The surface this binder covers mixes exposed aromatic rings with positively charged side chains, spread over the helices and loops of a helix-turn-helix protein from Paludibacterium. The binder is a three-helix miniprotein of 71 residues. Every structure and outcome here is a computed prediction, untested by experiment.

The target sequence: MGKAESFYPKICRAAALPLLRVMSGFQDRFRIEKAKLRLSAKDIARQVGVCQQTVYDWLAARQHPRMHHLSSLAALLNVSADYLLYGTHDSQRQQLLQDLSATLPQLSTYQITILLHAALEFRRRERQNP

The starting binder: SDAAMTRYILSKLSAGIKAMKADPTPSAIKNAKNAADDGIMSLEDGDIDDPDALQEMKDLTQELIELIQAN

Structure prediction before any mutation:
């Protein structure tokens, strides 16, 4: 029958391109990794601690998981959260790093402190839950 | 439970079909697409044990997809 990616017309891209890229990539990788492990939406819901409708909403890109659910989902799928968000993205990762590098000098010390604290916390969590 | 979720999806598919036949407003089309996607994902998981429910899921999902494609 109709395939999921061919069945739903893409959302308007002009105003939401960066978000659409993330959601499209996450959706595809989530579906691929779910299929590899032969996990049902019910299995994922039970293991992550959400209702089954929430998992369907993630799979259909109607909602995006928040960071703590993303971390649990990545662990269940035996991948990193970074992979789920960005995948194989050497050039995309380089562009994001360049944009961040150009932006940081324009921020206040307070703003940089907040970002650094968050970044160190993410790195600490990744080392504990590879 | 499995049976409750299956009946919920079937209910959404039926409502989507009815709305699309009556008046395919933008809201009806959005709801129909969401219901069809849930039907597809439920069929892909392959965890519907009741043969009658499985066949109904296939039939309603297919009918709704055809209505969506026609609009």
């Amino acid at each position: 029958m109709g395939k999921a990616e061919s069945f739903y017309p893409k959302i308007c891209r002009a105003a939401a391109l960066p978000l659409l890229r993330v959601m499209s990539g996450f959706q595809d990788r989530f579906r691929i990794e779910k299929a590899k492990l032969r996990l049902s939406a019910k299995d994922i819901a039970r293991q992550v601690g959400v209702c089954q409708q929430t998992v369907y909403d993630w799979l259909a890109a109607r909602q995006h998981p928040r960071m703590h659910h993303l971390s649990s989902l990545a662990a269940l799928l035996n991948v990193s959260a970074d992979y789920l968000l960005y995948g194989t993205h050497d050039s995309q990762r380089q562009q994001l790093l360049q944009d961040l590098s150009a932006t940081l000098p324009q921020l206040s010390t307070y703003q940089i402190t907040i970002l650094l604290h968050a970044a160190l916390e993410f790195r600490r969590r990744e080392r504990q839950n590879p | 439970s499995d049976a409750a979720m299956t009946r919920y999806i079937l209910s959404k598919l039926s409502a989507g079909i009815k709305a699309m036949k009556a008046d395919p407003t933008p809201s009806a089309i959005k709801n129909a697409k969401n219901a069809a996607d849930d039907g597809i994902m439920s069929l892909e998981d392959g965890d519907i044990d009741d043969p009658d429910a499985l066949q109904e899921m296939k039939d309603l999902t297919q009918e709704l997809i055809e209505l969506i494609q026609a609009n």

At the outset, the binder's second helix makes most of the contacts. Its Asp38 and Met41 lie against the target's Tyr56, as do Met5 and Ile9 from the first helix. Each step is compared with the working design, the best binder so far.

What does Ala36Val do to predicted binding? There is no meaningful shift. Ala36, on the second helix, only grazes the target's Tyr8, and valine finds no lasting partner. The extra bulk seems to have nothing to grip, so alanine stays.

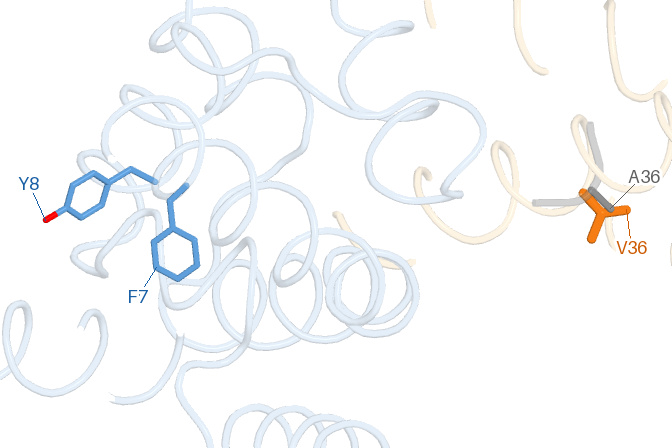
Ala36Val near the target's Phe7 and Tyr8, with the old side chain in gray, the new one in orange and target residues in blue. The close-ups each come from a single predicted structure, whose polar contacts are dashed; the text counts only contacts that most of the models share.

Does Asp37Pro improve predicted binding? No, it makes it much worse. Asp37 rests against the target's Tyr8 and makes a backbone hydrogen bond to it, while the proline variant cannot be placed reliably on the target. Proline lacks the amide hydrogen a helix relies on, so it probably distorts the second helix.

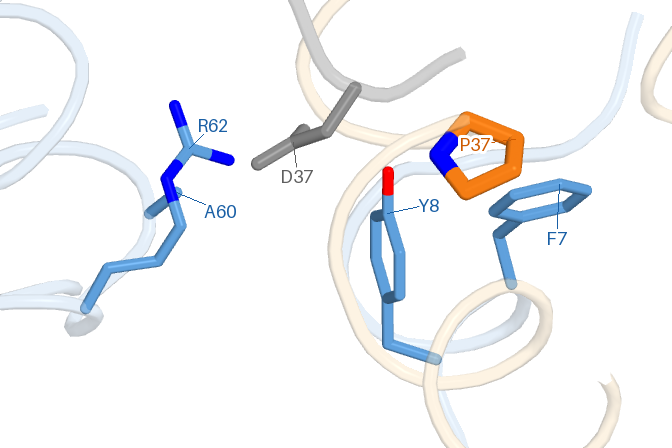
Asp37Pro with the target's Phe7, Tyr8, Ala60 and Arg62.

Would you keep Met41Phe or drop it? Keep it; predicted binding improves. Methionine lies against the target's Tyr56 and Leu59, and phenylalanine also reaches Arg31 and Ala60. A broad, rigid ring likely covers this largely hydrophobic patch more fully. The binder resettles, giving up its Met5 contact with Tyr56 and its Lys12 hydrogen bond to Gln53, while its Asp37 gains a salt bridge to the target's Arg21. Phe41 joins the working design.

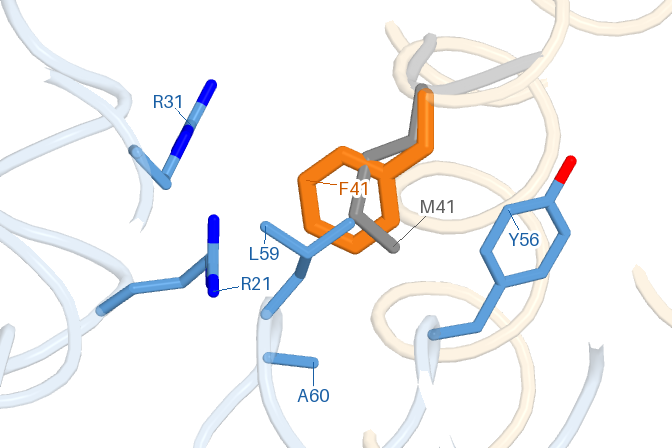
Met41Phe among the target's Arg21, Arg31, Tyr56, Leu59 and Ala60.

How does Asp45Tyr affect modelled affinity? It falls sharply. Asp45, on the second helix, forms a salt bridge with the target's Lys34, sits against Ser40 and hydrogen-bonds to the backbone of Ala41. With tyrosine, no dependable binding arrangement emerges. A large neutral ring is probably a poor substitute for a compact acid in this polar spot.

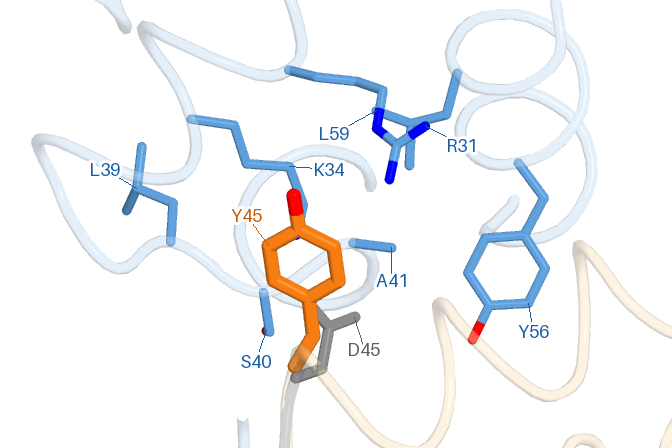
Asp45Tyr beside the target's Lys34, Ser40 and Ala41.

Is Leu43Val predicted to make a better or a worse binder? Neither; it stays comparable. Leucine touches the target's Phe7 and Tyr8, with a backbone hydrogen bond to the latter, while valine keeps only Phe7. The binder's Asp37 loses its salt bridge, but its Met5, Ile65 and Gln69 pick up contacts with Tyr56, Pro9 and Ile11, respectively. Gains and losses may cancel, and leucine stays.

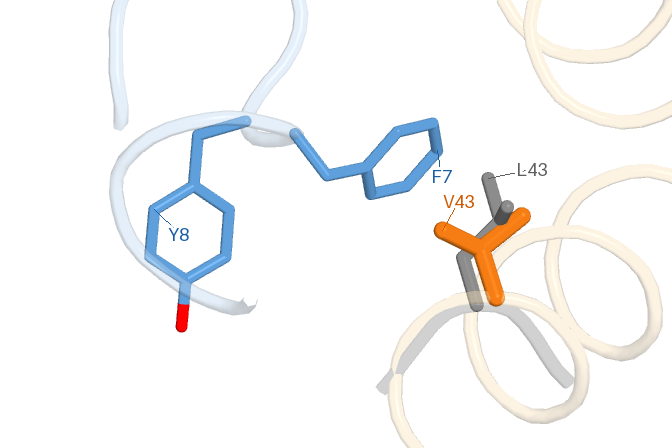
Leu43Val next to the target's Phe7 and Tyr8.

Is Asp38Ser predicted to bind worse than the working design? Yes, far worse. Asp38 lies against the target's Tyr56 and pairs with Arg62, whereas the serine variant's placement is uncertain. Serine is short and uncharged, so the loss of that salt bridge is a likely cause.

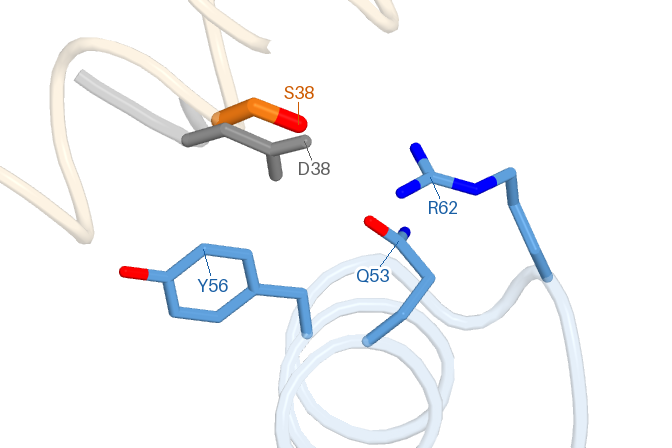
Asp38Ser with the target's Gln53, Tyr56 and Arg62.

What is the predicted outcome of Asp38Phe? A large reduction in binding. The ring touches the target's Gln53 and Tyr56, but the salt bridge to Arg62 is gone. The binder moves, regaining Met5's contact with Tyr56 and losing Asp37's pairing with Arg21. Small and large neutral residues both fare badly at position 38, which suggests that the charge matters.

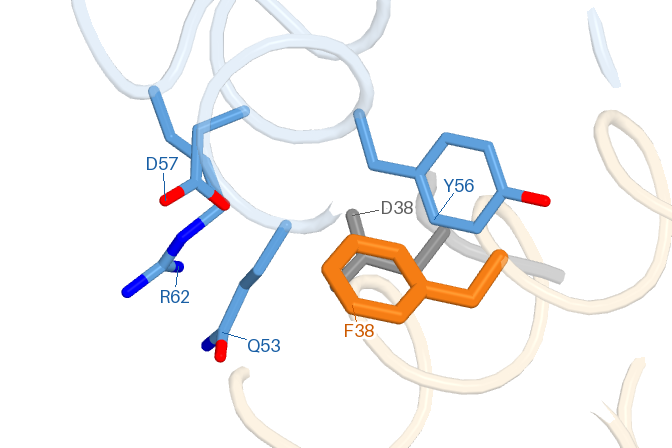
Asp38Phe with the target's Gln53, Tyr56, Asp57 and Arg62.

Does Ile65Val improve modelled binding? No, it is roughly neutral. In the working design, this third-helix isoleucine only brushes the target's Ile11 and Leu17. Valine settles against Lys10 and Ile11, and the binder's Met5 meets Tyr56. These contacts bring no clear benefit, so isoleucine remains.

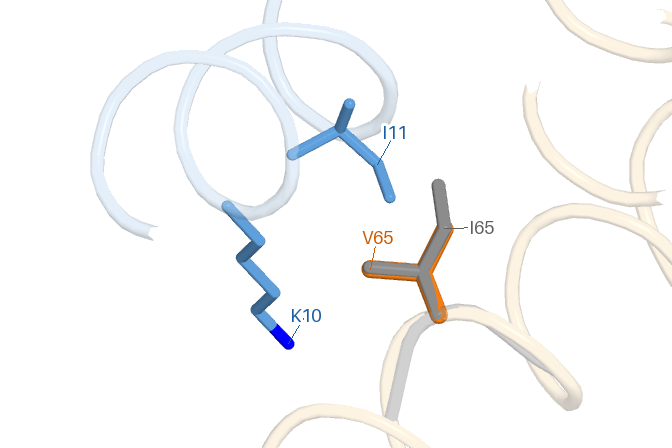
Ile65Val near the target's Lys10 and Ile11.

Would you keep or drop Phe41Asn? Drop it; predicted binding suffers badly. Asparagine still touches the target's Tyr56 and Leu59 and adds a hydrogen bond to Arg21, but no longer reaches Arg31 or Ala60. The binder repositions, picking up contacts with Tyr56, Leu19 and Leu20 elsewhere while its Glu44 loses a salt bridge to Arg31. A small polar amide apparently cannot replace the ring's hydrophobic surface.

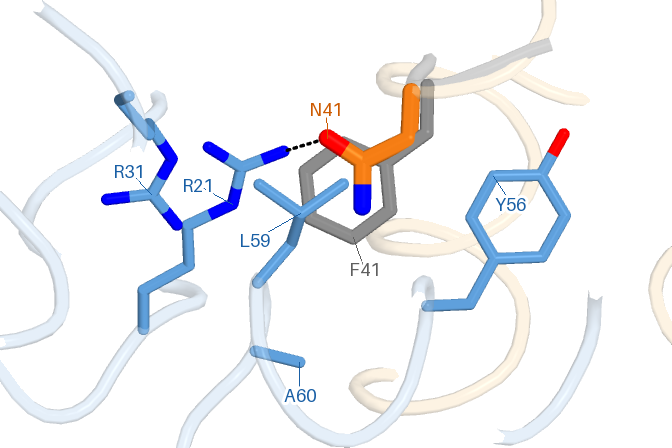
Phe41Asn among the target's Arg21, Arg31, Tyr56, Leu59 and Ala60.

What effect does Ser42Met have on computed affinity? It increases. Both side chains only skim the target's Tyr56, and the binder's Asp37 loses its salt bridge to Arg21, so the contacts do not explain the gain. Methionine favors a helix more than serine does, which may steady the second helix. Met42 is carried forward.

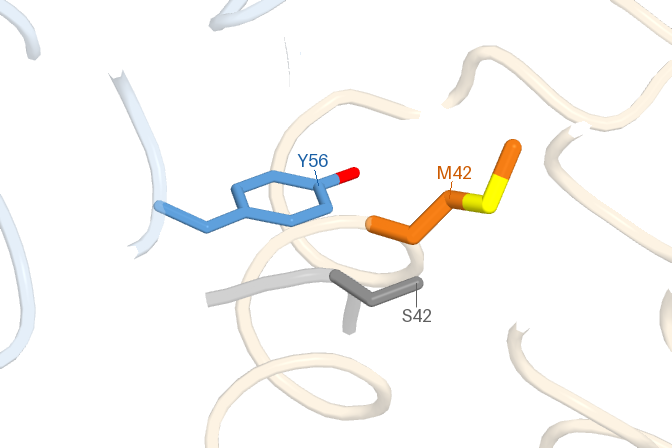
Ser42Met beside the target's Tyr56.

Do Asp38Glu, Leu43Gln, Asp47Pro and Gln69Leu together make a better or a worse binder? A much worse one is predicted, with no trustworthy fit to the target. In the working design, Asp38 engages the target's Gln53, Tyr56 and Arg62, while Leu43 has no regular partner, Asp47 skims Ser40 and Lys42, and Gln69 grazes Ile11. Lengthening the acid at 38 could upset its geometry, and proline could strain the loop at 47, but neither can be singled out.

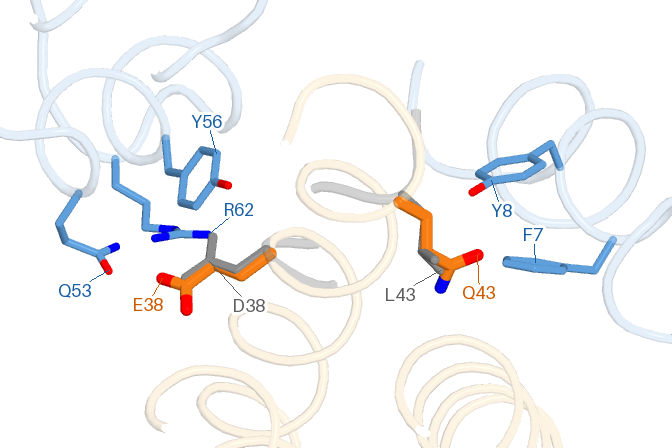
Asp38Glu and Leu43Gln with the target's Phe7, Tyr8, Gln53, Tyr56 and Arg62.

Is Ser1Lys worse than the working design? No, its predicted binding is equivalent. Serine, at the binder's tip, makes glancing contact with the target's Lys42, and lysine holds on to nothing. The binder shifts and its Asn34 loses a backbone hydrogen bond to Arg62, at little apparent cost. Serine stays.

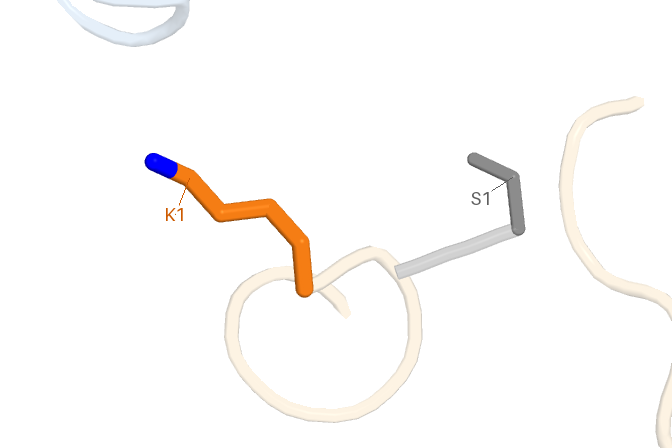
Ser1Lys, with no target residue close enough to be drawn.

What happens to predicted binding with Asp45Phe? It drops steeply. Phenylalanine can offer neither aspartate's salt bridge to the target's Lys34 nor its hydrogen bond to the Ala41 backbone, and the variant finds no convincing seat. As with tyrosine, lost charge, added bulk or both could be responsible.

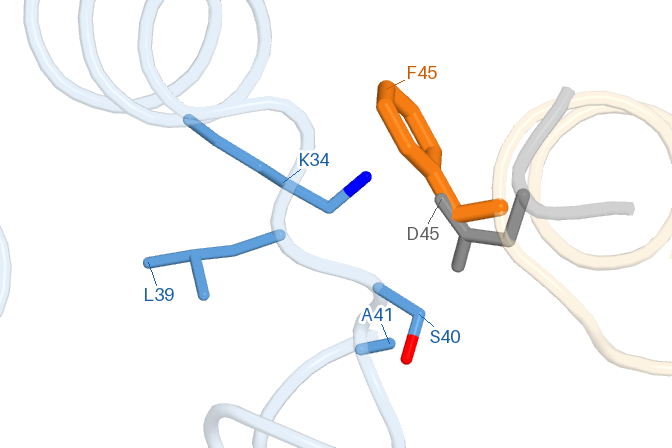
Asp45Phe beside the target's Lys34, Leu39, Ser40 and Ala41.

Does Glu44Asp improve predicted binding? No, it changes little. Here the second-helix glutamate leans on the target's Tyr8, and the shorter aspartate keeps no consistent contact. That touch seems dispensable, though the working design retains Glu44.

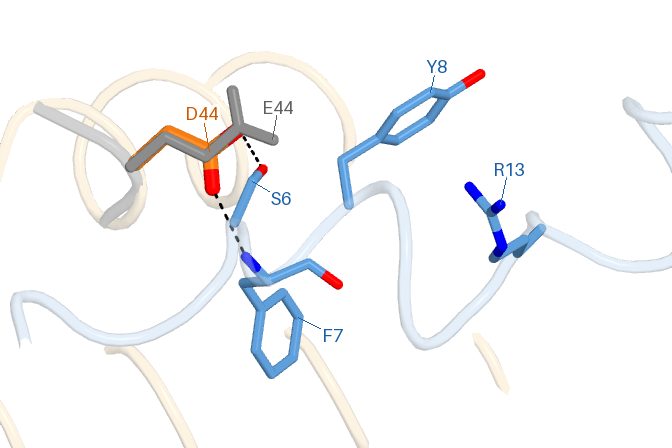
Glu44Asp near the target's Ser6, Phe7, Tyr8 and Arg13.

Would you keep the combination of Ser1Tyr, Ile9Gly, Asn34Gln and Phe41Val? Drop it; predicted binding is far weaker. Ser1 is marginal, but Ile9 rests on the target's Tyr56, Asn34 holds Arg62, and Phe41 covers Tyr56, Leu59 and Ala60. The variant cannot be positioned with any certainty. Shrinking the hydrophobic side chains around Tyr56 is a plausible cause, although the swaps are not separated.

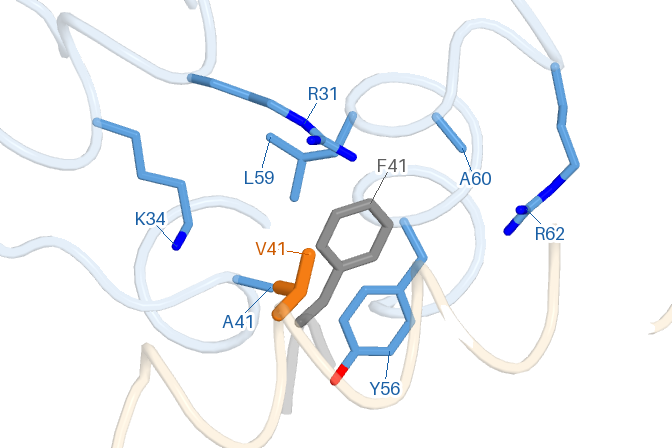
Phe41Val, one of this step's swaps, with the target's Arg31, Tyr56, Leu59 and Ala60.

How do Asp37Ser, Phe41Ala, Leu43Trp and Glu44Gly affect modelled affinity? It decreases greatly. Alanine at 41 keeps the target's Tyr56 but loses Leu59 and Ala60, and glycine at 44 gives up Tyr8. Position 37 makes only faint contacts before and after, and tryptophan, like leucine, finds no stable partner. The binder shifts, parting Ile9 from Tyr56 and breaking Asn34's backbone hydrogen bond to Arg62. Losing the ring at 41 fits the earlier pattern, but any of these swaps may contribute.

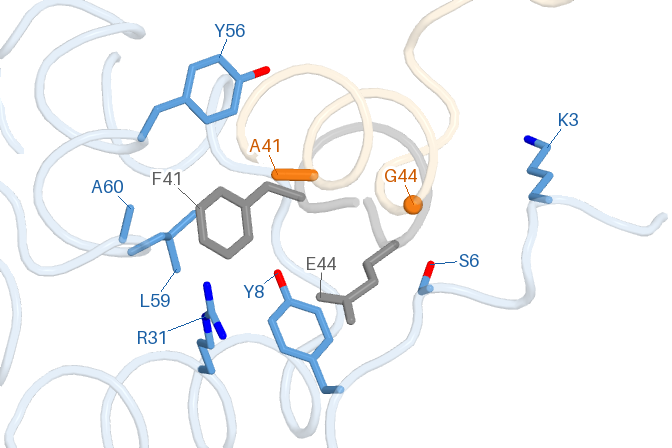
Phe41Ala and Glu44Gly with the target's Tyr8, Tyr56, Leu59 and Ala60.

Do Ala3Ser, Asp37Glu, Gly39Ala and Asp47Glu make a better or a worse binder? A better one, by prediction. The binder adjusts its position, and both lengthened acids turn fleeting contacts into defined ones. Glu37 forms a salt bridge with the target's Arg62, and Glu47, in the loop after the second helix, rests on Ser40 and hydrogen-bonds to it. Positions 3 and 39 stay out of the interface, though replacing glycine with alanine may firm up the helix. The credit belongs to the group, and all four enter the working design.

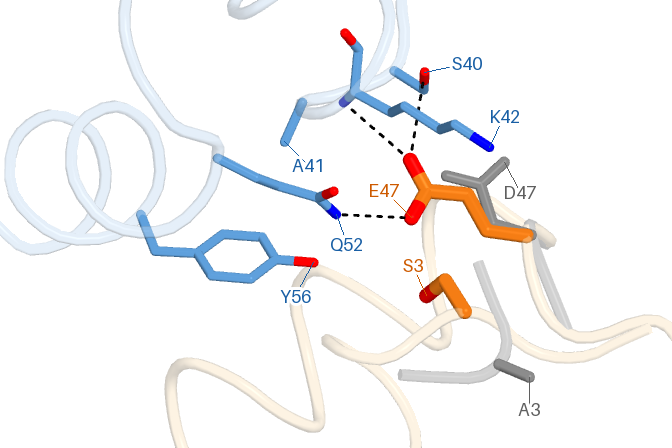
Asp47Glu and Ala3Ser with the target's Ser40, Ala41, Lys42, Gln52 and Tyr56.

Is the variant with Lys33Glu, Glu37Thr, Met42Phe and Glu47Asp worse than the working design? Yes, it is predicted to bind less well. Thr37 loses the salt bridge to the target's Arg62, and Asp47 loses the hydrogen bond to Ser40. Phe42 now lies against Tyr56, while Glu33 merely brushes Leu19 and Arg21. As the binder moves, its Glu44 meets Tyr8, but Met5 and Ile9 leave Tyr56 and Lys12 lets go of Gln53. The losses seem to outweigh the gains, with no single swap isolated.

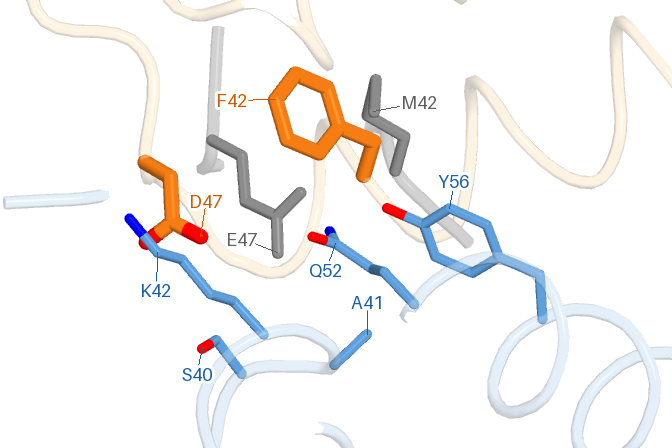
Glu47Asp and Met42Phe with the target's Ser40, Lys42, Gln52 and Tyr56.

The best design overall carries Ala3Ser, Asp37Glu, Gly39Ala, Met41Phe, Ser42Met and Asp47Glu. It is predicted to bind far better than the starting binder, and its interface is modelled with confidence.

The final binder: SDSAMTRYILSKLSAGIKAMKADPTPSAIKNAKNAAEDAIFMLEDGEIDDPDALQEMKDLTQELIELIQAN

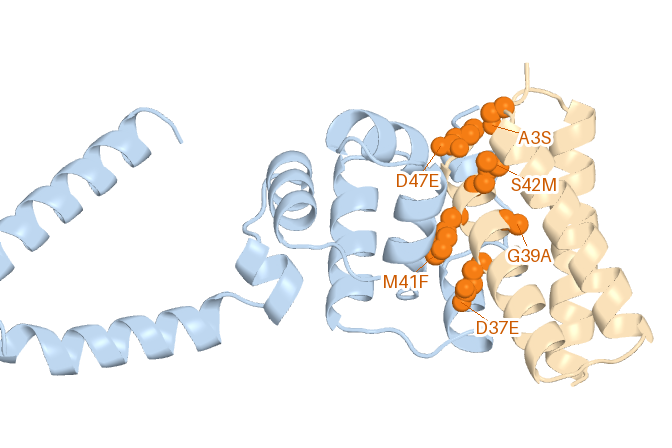
The whole final complex, with the target in pale blue, the binder in pale orange and the side chains that differ from the start as orange spheres.

For this target, the predictions favor a hydrophobic center flanked by acids. Binder position 41 does best with a large nonpolar side chain, phenylalanine among those tried, covering the target's Tyr56, Leu59 and Ala60. From the first helix, Met5 and Ile9 add packing on Tyr56, and Lys12 hydrogen-bonds to Gln53. Methionine is preferred to serine at 42, for reasons the contacts leave open.

Around that center, the predictions favor Asp38 facing the target's Arg62 and Gln53, and Asp45 facing Lys34 and the Ala41 backbone. Glutamates at 37 and 47 reach Arg62 and Ser40, though their benefit is seen only alongside other swaps. The binder's Asn34 also holds Arg62, and its Glu44 pairs with Arg31 in the final complex. Positions 1, 36, 43, 44 and 65 tolerate the single swaps tried there. What the predictions disfavor is proline within the second helix, a small polar residue at 41, and neutral replacements for Asp38 or Asp45.